Swapping antibody side chains against an arsenate reductase

The target was an arsenate reductase from Flavobacteriaceae, possibly a single domain of the full protein. The site was a mostly helical surface with adjoining loops, where acidic and polar side chains lay among hydrophobic ones. The binder was an antibody Fv, made of heavy and light variable domains. All structures and binding outcomes here came from calculation, and none from experiment.

Target sequence: MIVIYHNPDSKNSNSCLEILETSKHDTQKIKYQDKPLDAIKLQKIINILKISPLEIIRTNEPLWKEKFEHLIKSGVEFTDQEYIEIMIEHQELIERPIVINGQKAVIGKQSKKIFEISS

Starting antibody: VH: EVQLQESGPSLVKPSQTLSLTCSVTGDSSRGGFWSWIRKFPGNKLEYMGYIDLEGNTVYHPSLKSRISITRDTSKNQHYLQLSSVTTEDTATYYCANLMPSYWGEGTLVTVSA VL: DIVLTQSPATLSVTPGDSVSLSCRASQSVKNYLHWYQQKSHESPRLLIKYVYLQRSGIPSRFSGSGSGTDFTLSINSVETEDFGMYFCQQSLQRVGTFGGGTKLEIK

In silico complex, binder last:
């Protein structure tokens, strides 16, 4: 079963849903407004993707630029756990879509890679 | 909307082990990394330690020989064990997240003979 | 350990007054300094993290300033619900320490 965490206001997220529908895989669709990602799940996703937590953060969001970017420039160094806590508190900072199939995952604009994980 | 609730005995005898449970409800998105903090009579707060999302623990140096923080992620519960307690361990015990920014209601534990 | 010294220990004010609460660290904590409020019979709540970042839902009358070793929590026009204990906390160390607190009470 494929799980997609999506933002219905995102063209990338909606394009990803359309591809999954045409592939006819069993798909569980999760809107972030209905079921926010939890910390354990987010940590697992980051581990599957083999990225740092910062790479899943939407750093162009006004909230990030206004509050968190300023702290980083002032010399604050967030740990991985703190980045996760920030994203859990501010779900809009988490890059979507996130598509998971077992131990494989893709995020963001990489909708072409959905075929690599759908097997 | 996350809610934390401490539970356990309110009275413990010296030399025994204090065991507390933190139950997380409401918003399971916060499960996995929790801390324990205690407030002594006289309004002194002490950050006792935490367990991170990967299960690693970090403890206050003065407690390192007596403290154990563990978790059961399937139950959304975290546990504190503090061994060899004395009357100086009498405090209100809180569970909280890592920062902390979310705190439980706290539970008073009295250590007396 | 890094010792945080809060002063004054007690501050008696009339609602509408503006006040400043001090937290001094025994060594630099950079900007890893946070402020908490605890009202009677309540759990502590986070007001401000990293010196100036106000938590969502905290009234704008609370503000923080300082860096390094000297930090201030300011309350502009104290309201009756503001009375209680205020604690600073450093997180430069993984297991951070709290200050001894300042009691804000009605004059």
């Amino acid at each position: 079963m494929i799980v997609i965490y999506h933002n219905p206001d995102s063209k990338n997220s909606n394009s990803c849903l359309e591809i999954l529908e045409t592939s006819k895989h069993d798909t569980q669709k999760i809107k972030y407004q209905d079921k926010p990602l939890d910390a354990i799940k987010l940590q697992k996703i980051i581990n599957i993707l083999k990225i740092s937590p910062l790479e899943i953060i939407r750093t162009n969001e006004p909230l990030w630029k206004e509050k968190f970017e300023h702290l980083i420039k002032s010399g604050v160094e967030f740990t991985d756990q703190e980045y996760i806590e920030i994203m859990i508190e501010h779900q809009e900072l988490i890059e979507r879509p996130i598509v998971i199939n077992g131990q494989k995952a893709v995020i963001g604009k990489q909708s072409k890679k959905i075929f690599e994980i759908s097997s | 909307e996350v809610q934390l609730q401490e539970s356990g005995p309110s009275l413990v005898k010296p030399s025994q082990t204090l065991s507390l449970t933190c139950s997380v409800t409401g918003d399971s998105s916060r499960g996995g990394f929790w801390s324990w903090i205690r407030k002594f009579p006289g309004n002194k707060l002490e950050y006792m330690g935490y367990i991170d999302l990967e299960g690693n623990t970090v403890y206050h140096p003065s407690l390192k020989s007596r403290i154990s923080i563990t978790r059961d992620t399937s139950k959304n519960q975290h546990y504190l064990q503090l061994s060899s307690v004395t009357t100086e361990d009498t405090a209100t015990y809180y569970c909280a997240n890592l920062m902390p920014s979310y705190w439980g209601e706290g539970t008073l534990v009295t250590v007396s003979a | 350990d890094i010792v945080l010294t809060q002063s004054p220990a007690t501050l008696s004010v009339t609602p509408g007054d503006s006040v400043s609460l001090s937290c001094r660290a025994s060594q630099s904590v950079k900007n890893y300094l946070h402020w908490y409020q605890q009202k009677s019979h309540e759990s502590p709540r986070l007001l401000i993290k990293y010196v100036y970042l106000q938590r969502s839902g905290i009234p704008s009358r609370f503000s923080g300033s300082g860096s390094g070793t000297d930090f201030t929590l300011s309350i502009n026009s104290v309201e009756t619900e503001d009375f209680g204990m205020y604690f600073c906390q450093q997180s430069l160390q993984r297991v951070g320490t709290f200050g001894g607190g300042t009691k804000l009470e009605i004059k």

Antibody residues carry H: or L: for the heavy or light chain, and target residues have no prefix. Numbering runs sequentially along each chain rather than following an antibody scheme. Each mutant was built on, and compared with, the best design so far, called the template.

The first mutant combined L:Tyr50Arg and L:Tyr52Lys in the binding loop CDR-L2. L:Tyr50 had rested against Leu71, Val76 and Phe78 and hydrogen-bonded to Glu82, while L:Tyr52 touched His70 and Leu71. Computed binding went down sharply, and the antibody could not be placed reliably on the target. Trading two rings for flexible, charged chains probably suited this hydrophobic patch poorly, although the damage could not be divided between the swaps.

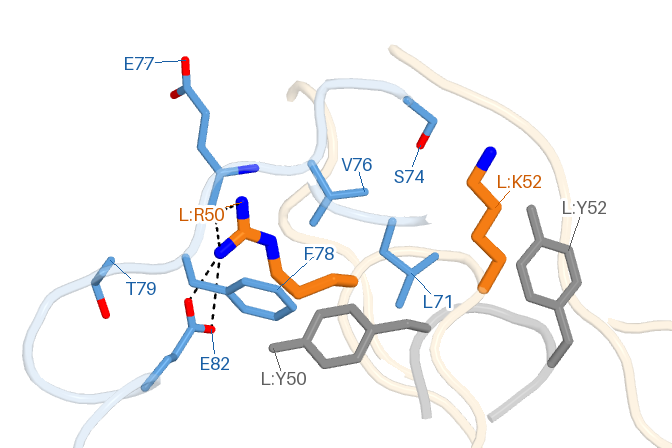
L:Tyr50Arg and L:Tyr52Lys near Leu71, Val76, Phe78 and Glu82, with old side chains in gray, new ones in orange and target residues in blue. Throughout, dashed lines are the polar contacts of just the one model drawn; a bond that most other predictions lack is treated as absent in the text.

H:Ser29Tyr was paired with L:Tyr32Leu. The serine, in CDR-H1, sat against Asp38 and made a backbone-to-backbone hydrogen bond with Ala39. The tyrosine, in CDR-L1, touched Val76 and hydrogen-bonded to the backbone of Glu77. The predicted effect was negative, and again no dependable binding arrangement emerged. A bulky ring may have been hard to fit beside Asp38, and a leucine side chain cannot hydrogen-bond to Glu77, so either swap could have been responsible.

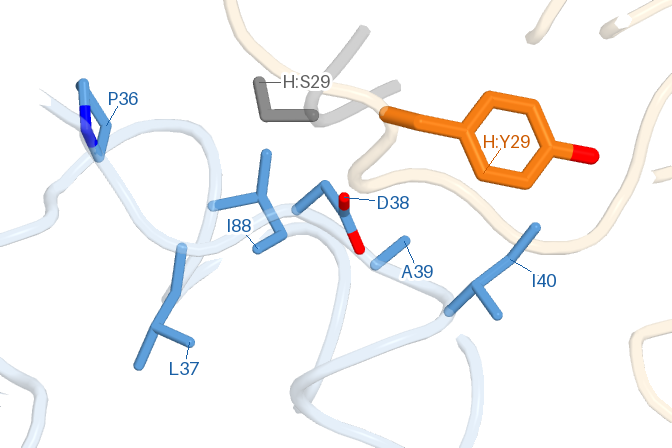
H:Ser29Tyr, laid onto the earlier design's pose, near Asp38, Ala39 and Ile40.

H:Ser29Gln changed the same neighbor of Asp38 and Ala39 on its own. Computed binding stayed about level. The glutamine found no lasting partner, and other contacts shuffled: H:Met99 reached Glu82, while L:Lys49 lost a salt bridge to Glu89. The serine's contacts therefore seemed dispensable in this setting.

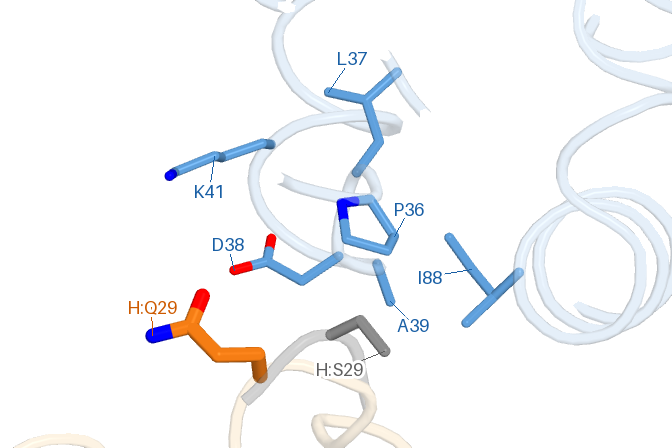
H:Ser29Gln with Leu37, Asp38, Ala39 and Lys41.

In CDR-H3, H:Met99Phe replaced a methionine that only grazed Glu85. The calculation was essentially indifferent, and the starting design remained the template. The new ring lay against Glu82 and L:Tyr52 picked up Lys67, but H:Phe33 and H:Leu53 slipped off Ala39. Gains on one side may have been offset by losses on the other.

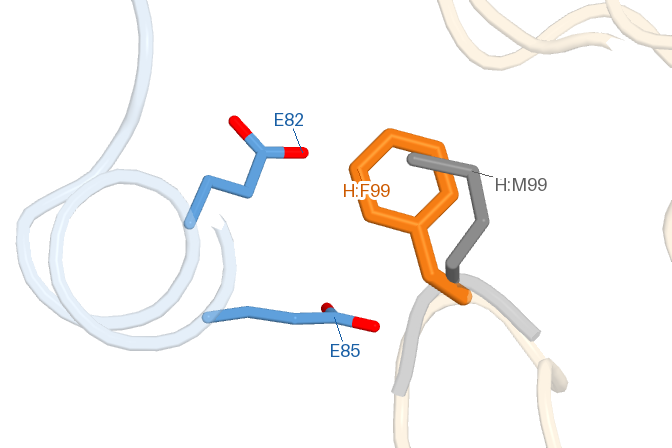
H:Met99Phe beside Glu82 and Glu85.

H:Ser28Thr added a methyl group to a CDR-H1 residue that brushed Asp38. The predicted effect was positive, and this mutant became the template. The threonine had no consistent contact with the target, so the interface offered no explanation. Its branched side chain might have steadied the loop.

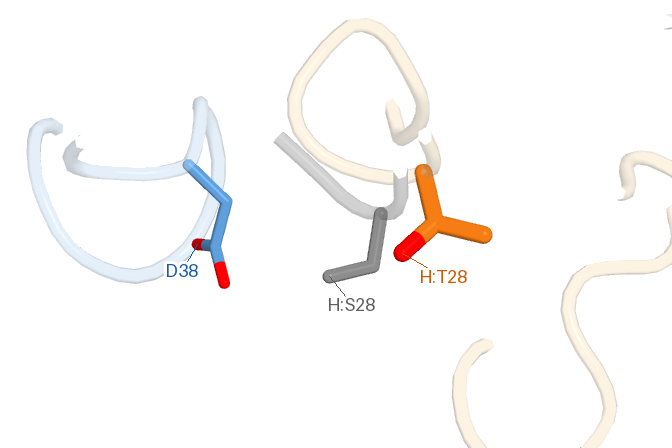
H:Ser28Thr near Asp38.

Next came H:Arg30Lys with L:Leu53His. The arginine had leaned on Ile88, and the leucine on Lys67 and Leu71. Computed binding hardly moved, and neither swap was kept. The lysine held on to Ile88 and formed a salt bridge with Glu89, whereas the histidine kept only Leu71, and L:Asn31 lost its hydrogen bond to Ser74. An exposed salt bridge often adds little, because water already satisfies both charges, and any gain here may have been spent on the light-chain losses.

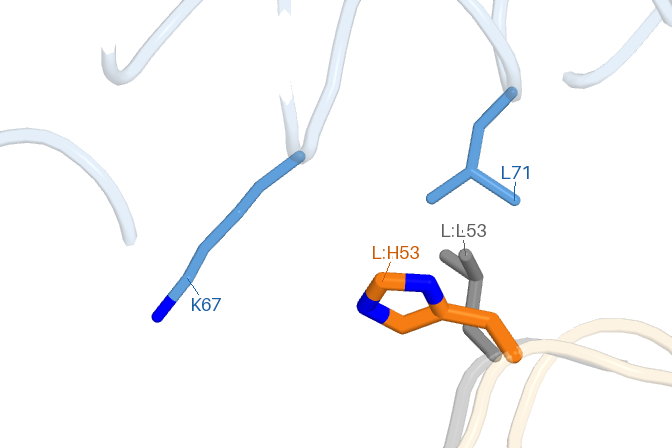
L:Leu53His near Lys67 and Leu71, with the old binder laid onto the new pose.

H:Arg30Leu and L:Tyr50Phe removed the charge from the residue touching Ile88 and the hydroxyl from the ring that touched Leu71, Val76 and Phe78 and bonded to Glu82. The predicted effect was neutral. The leucine made no regular contact, and the antibody shifted on the target. The phenylalanine still covered the hydrophobic patch and rested against Glu82, which suggested that the ring mattered more than its hydrogen bond.

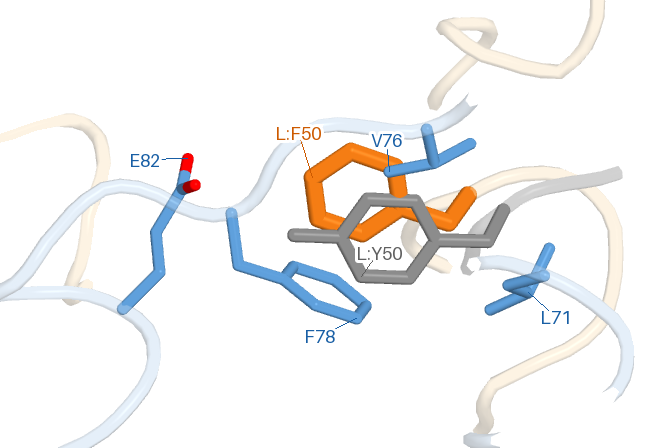
L:Tyr50Phe among Leu71, Val76, Phe78 and Glu82.

Another mutant joined L:Tyr32Arg to L:Gln54Leu. The tyrosine had touched Val76 and bonded to the Glu77 backbone, while the glutamine, in CDR-L2, had no settled contact. Computed binding went up, and both swaps passed into the template. The arginine gave up Val76 but kept the backbone bond and added a salt bridge to Glu82. Its long side chain, tipped with positive charge and several hydrogen-bond donors, plausibly suited a carbonyl and a carboxylate lying close together. The leucine stayed off the target, though an indirect contribution could not be excluded.

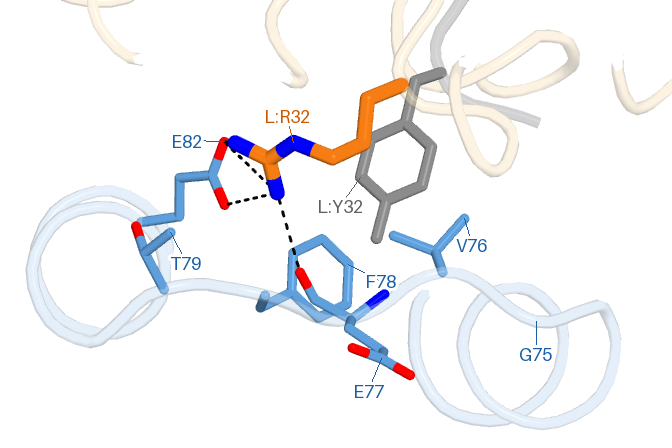
L:Tyr32Arg with Val76, Glu77, Phe78 and Glu82.

L:Asn31Trp and L:Arg32His then changed two neighbors in CDR-L1. The asparagine skimmed Ser74 and Val76, and the arginine held the Glu77 backbone and Glu82. This mutant was strongly disfavored by the calculation, which could not settle on how it bound. Histidine is shorter than arginine and mostly uncharged, so it probably could not replace the salt bridge. Tryptophan may also have crowded the target's loop.

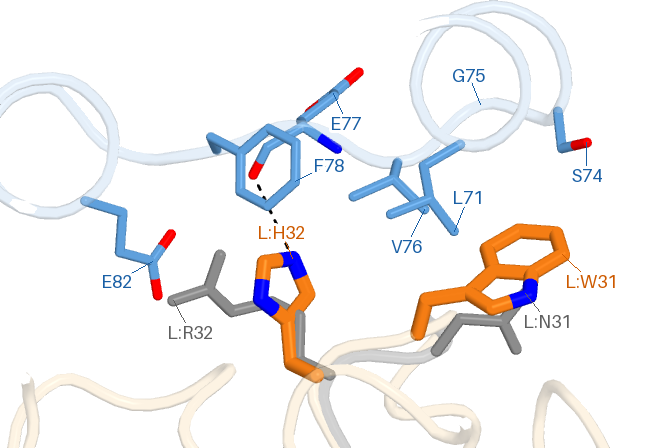
L:Asn31Trp and L:Arg32His near Ser74, Val76, Glu77 and Glu82.

H:Arg30His altered a residue that, in this template, lay against Glu89 and formed a salt bridge with it. Computed binding was much as before, and the arginine stayed. The histidine hydrogen-bonded to Glu85 and touched Ile88 instead. Together with the lysine and leucine mutants, this pointed to a tolerant position with no particular need for charge.

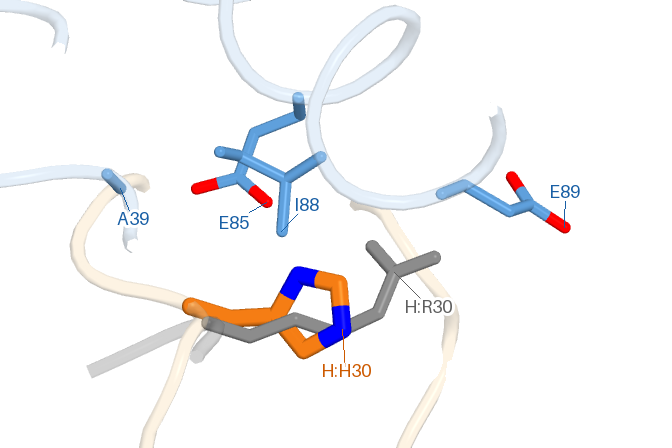
H:Arg30His near Glu85, Ile88 and Glu89.

L:Lys30Leu replaced a CDR-L1 lysine in glancing contact with Gly75 and Val76. It was neither favored nor disfavored by the calculation, and was left behind. The leucine was just as loosely engaged, so it probably buried too little surface for its hydrophobicity to count.

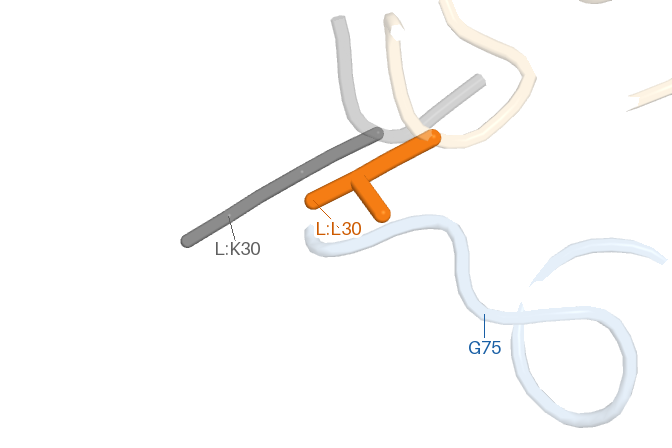
L:Lys30Leu beside Gly75.

H:Phe33Ile was tried together with L:Tyr50His. The phenylalanine, in CDR-H1, had pressed on Ala39 and Glu85, and the tyrosine covered Leu71, Val76 and Phe78 while bonding to Glu82. The predicted effect was negative. The histidine retained the hydrophobic patch without the hydrogen bond. The isoleucine touched only Gln81, and nearby H:Ser29 came away from Asp38 and Ala39. The heavy-chain losses looked the likelier cause, but this pair alone could not show it.

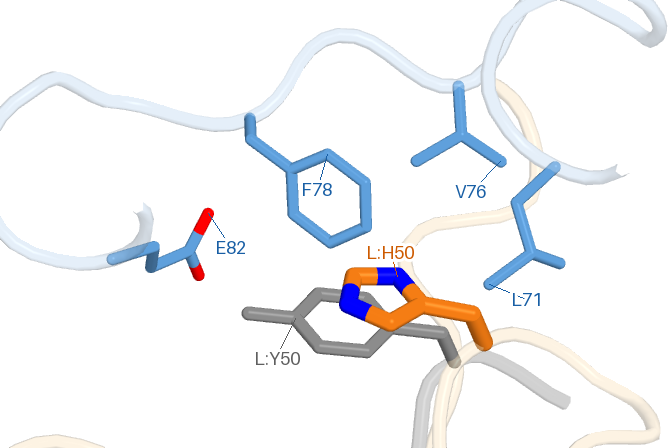
L:Tyr50His, in the mutant that also carried H:Phe33Ile, with Leu71, Val76, Phe78 and Glu82.

L:Tyr50His was also combined with H:Met99Phe, changing the same ring on the Leu71 patch along with the methionine that grazed Glu85. The calculation favored this mutant, which became the template. The histidine again touched Leu71, Val76 and Phe78. The phenylalanine now spread across Gln81, Glu82 and Glu85, and H:Ser101 gained a hydrogen bond to Glu85. A flat ring can lie on the carbon stems of such polar side chains, which may have helped. Since H:Met99Phe had been neutral in the starting design, any benefit from it apparently depended on its surroundings, perhaps L:His50 or L:Arg32.

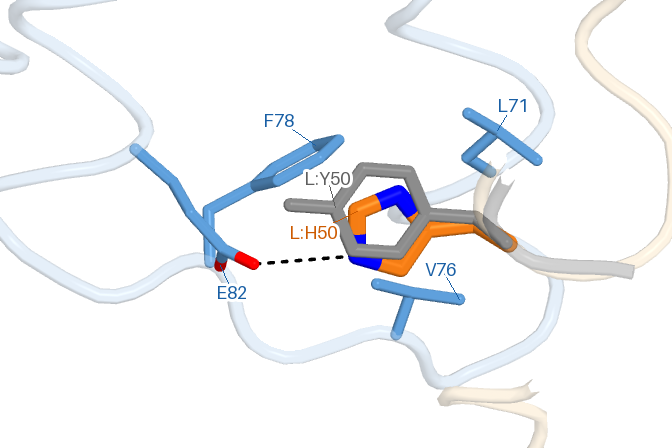
L:Tyr50His, in the mutant that also carried H:Met99Phe, with Leu71, Val76, Phe78 and Glu82.

H:Phe33Ile was then made alone, at a ring that now touched Ala39, Gln81 and Glu85. Computed binding fell steeply. The isoleucine kept only Gln81, both H:Asp52's contact and H:Leu53's backbone hydrogen bond with Gln81 disappeared, and H:Ser101 let go of Glu85. This loss belonged to a single swap. Being hydrophobic was evidently not enough, and the ring's breadth probably bridged the two target helices and kept its neighbors in place.

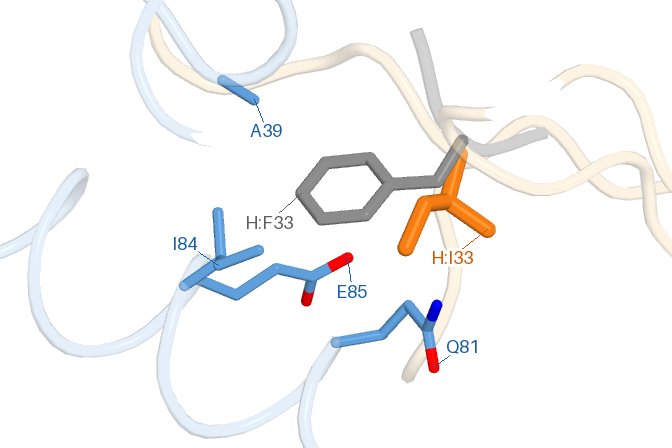
H:Phe33Ile with Ala39, Gln81, Ile84 and Glu85.

H:Phe99Met restored the original residue in place of the ring on Gln81, Glu82 and Glu85, and was accompanied by L:Arg94Leu, at a CDR-L3 position with no persistent target contact. The predicted effect was strongly negative. The methionine only skimmed the two glutamates, and H:Asp52's contact and H:Leu53's backbone bond with Gln81 were lost again. The leucine made no contact either, so the missing ring was the more direct explanation, though an effect of L:Leu94 on the antibody itself remained possible.

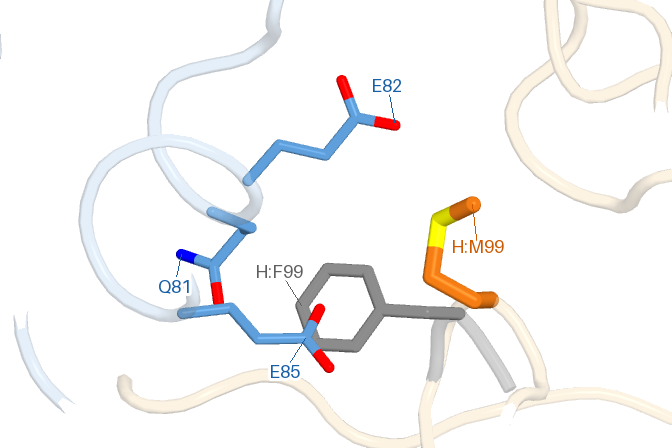
H:Phe99Met beside Gln81, Glu82 and Glu85.

The same H:Phe99Met swap, at the ring on Gln81, Glu82 and Glu85, was paired with H:Ser29Ala, at the serine touching Asp38 and Ala39. Computed binding went down by a wide margin. The alanine preserved the serine's contacts, including the backbone bond, which needs no hydroxyl. The methionine reached only Glu82, and the same links to Gln81 broke. Neither mutant isolated H:Phe99Met, but their shared pattern suggested that this template relied on the ring.

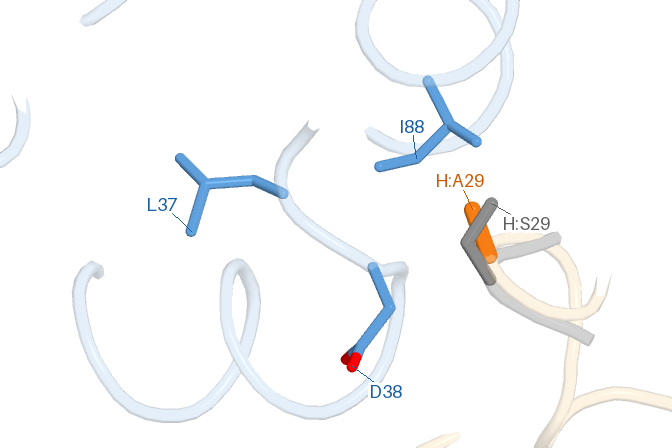
H:Ser29Ala near Leu37, Asp38 and Ile88.

L:Val29Ile and L:Leu92Ile were conservative swaps in CDR-L1 and CDR-L3, at residues that did not engage the target. The predicted effect was negligible, and the template stood. Both isoleucines also stayed clear, and although L:His50 lost touch with Leu71, the antibody seemed to absorb these small changes in shape.

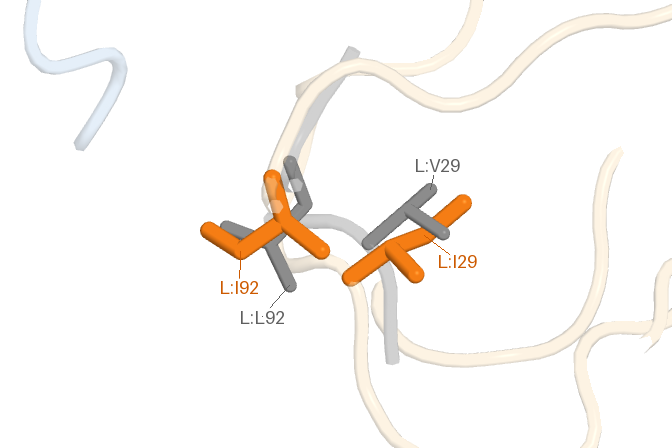
L:Val29Ile and L:Leu92Ile, with no target residue close enough to be drawn.

H:Gly32Ala came with L:Asn31Leu. The glycine, in CDR-H1, lay in faint contact with Ile40, as did the asparagine with Ser74 and Val76. The pair was heavily disfavored by the calculation. The leucine settled more firmly on Ser74 and Val76, and the alanine just reached Ala39. However, H:Ser29 lost its backbone bond to Ala39, and H:Asp52 and H:Leu53 again loosened from Gln81. Glycine permits backbone shapes that alanine resists, so a distorted CDR-H1 was a plausible cause, but the leucine could not be cleared.

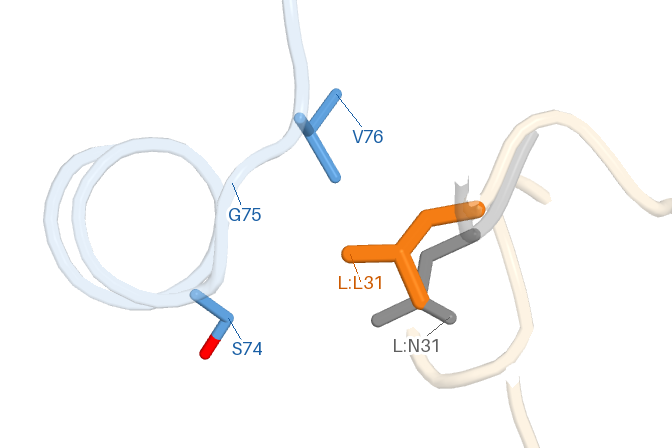
L:Asn31Leu with Ser74, Gly75 and Val76.

The best design overall was the template produced by H:Met99Phe with L:Tyr50His, which also carried H:Ser28Thr, L:Tyr32Arg and L:Gln54Leu. Its computed binding was far above that of the starting antibody, and its interface was predicted with confidence.

Final antibody: VH: EVQLQESGPSLVKPSQTLSLTCSVTGDTSRGGFWSWIRKFPGNKLEYMGYIDLEGNTVYHPSLKSRISITRDTSKNQHYLQLSSVTTEDTATYYCANLFPSYWGEGTLVTVSA VL: DIVLTQSPATLSVTPGDSVSLSCRASQSVKNRLHWYQQKSHESPRLLIKHVYLLRSGIPSRFSGSGSGTDFTLSINSVETEDFGMYFCQQSLQRVGTFGGGTKLEIK

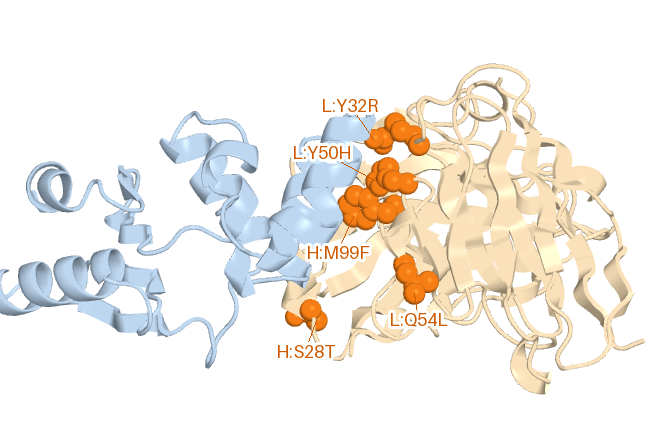
The final complex, with the target in pale blue, the antibody in pale orange and the side chains that differ from the start as orange spheres.

For this target, the predictions favored broad rings against the helical face around Gln81, Glu82 and Glu85: phenylalanine at H:33 and, in the final setting, at H:99. Beside them, H:Leu53 lay on Ala39, Ile40, Gln43 and Ile84. It was never swapped, but its backbone bond to Gln81 vanished in several of the most disfavored mutants. On the light chain, the favored designs had a ring at L:50 over Leu71, Val76 and Phe78, with no apparent need for a hydroxyl, and L:Leu53 covering the adjoining surface. The best had arginine at L:32, reaching both the Glu77 backbone and Glu82. Threonine was preferred to serine at H:28 for reasons the contacts did not reveal, while H:30 and L:30 were forgiving.

The clearest thing to avoid, by these predictions, was trading H:Phe33 for isoleucine. Paired swaps also argued, less directly, against methionine at H:99 in the final setting, flexible positive side chains at L:50 and L:52, leucine or histidine at L:32, bulky hydrophobic residues at L:31, tyrosine at H:29 and alanine in place of H:Gly32.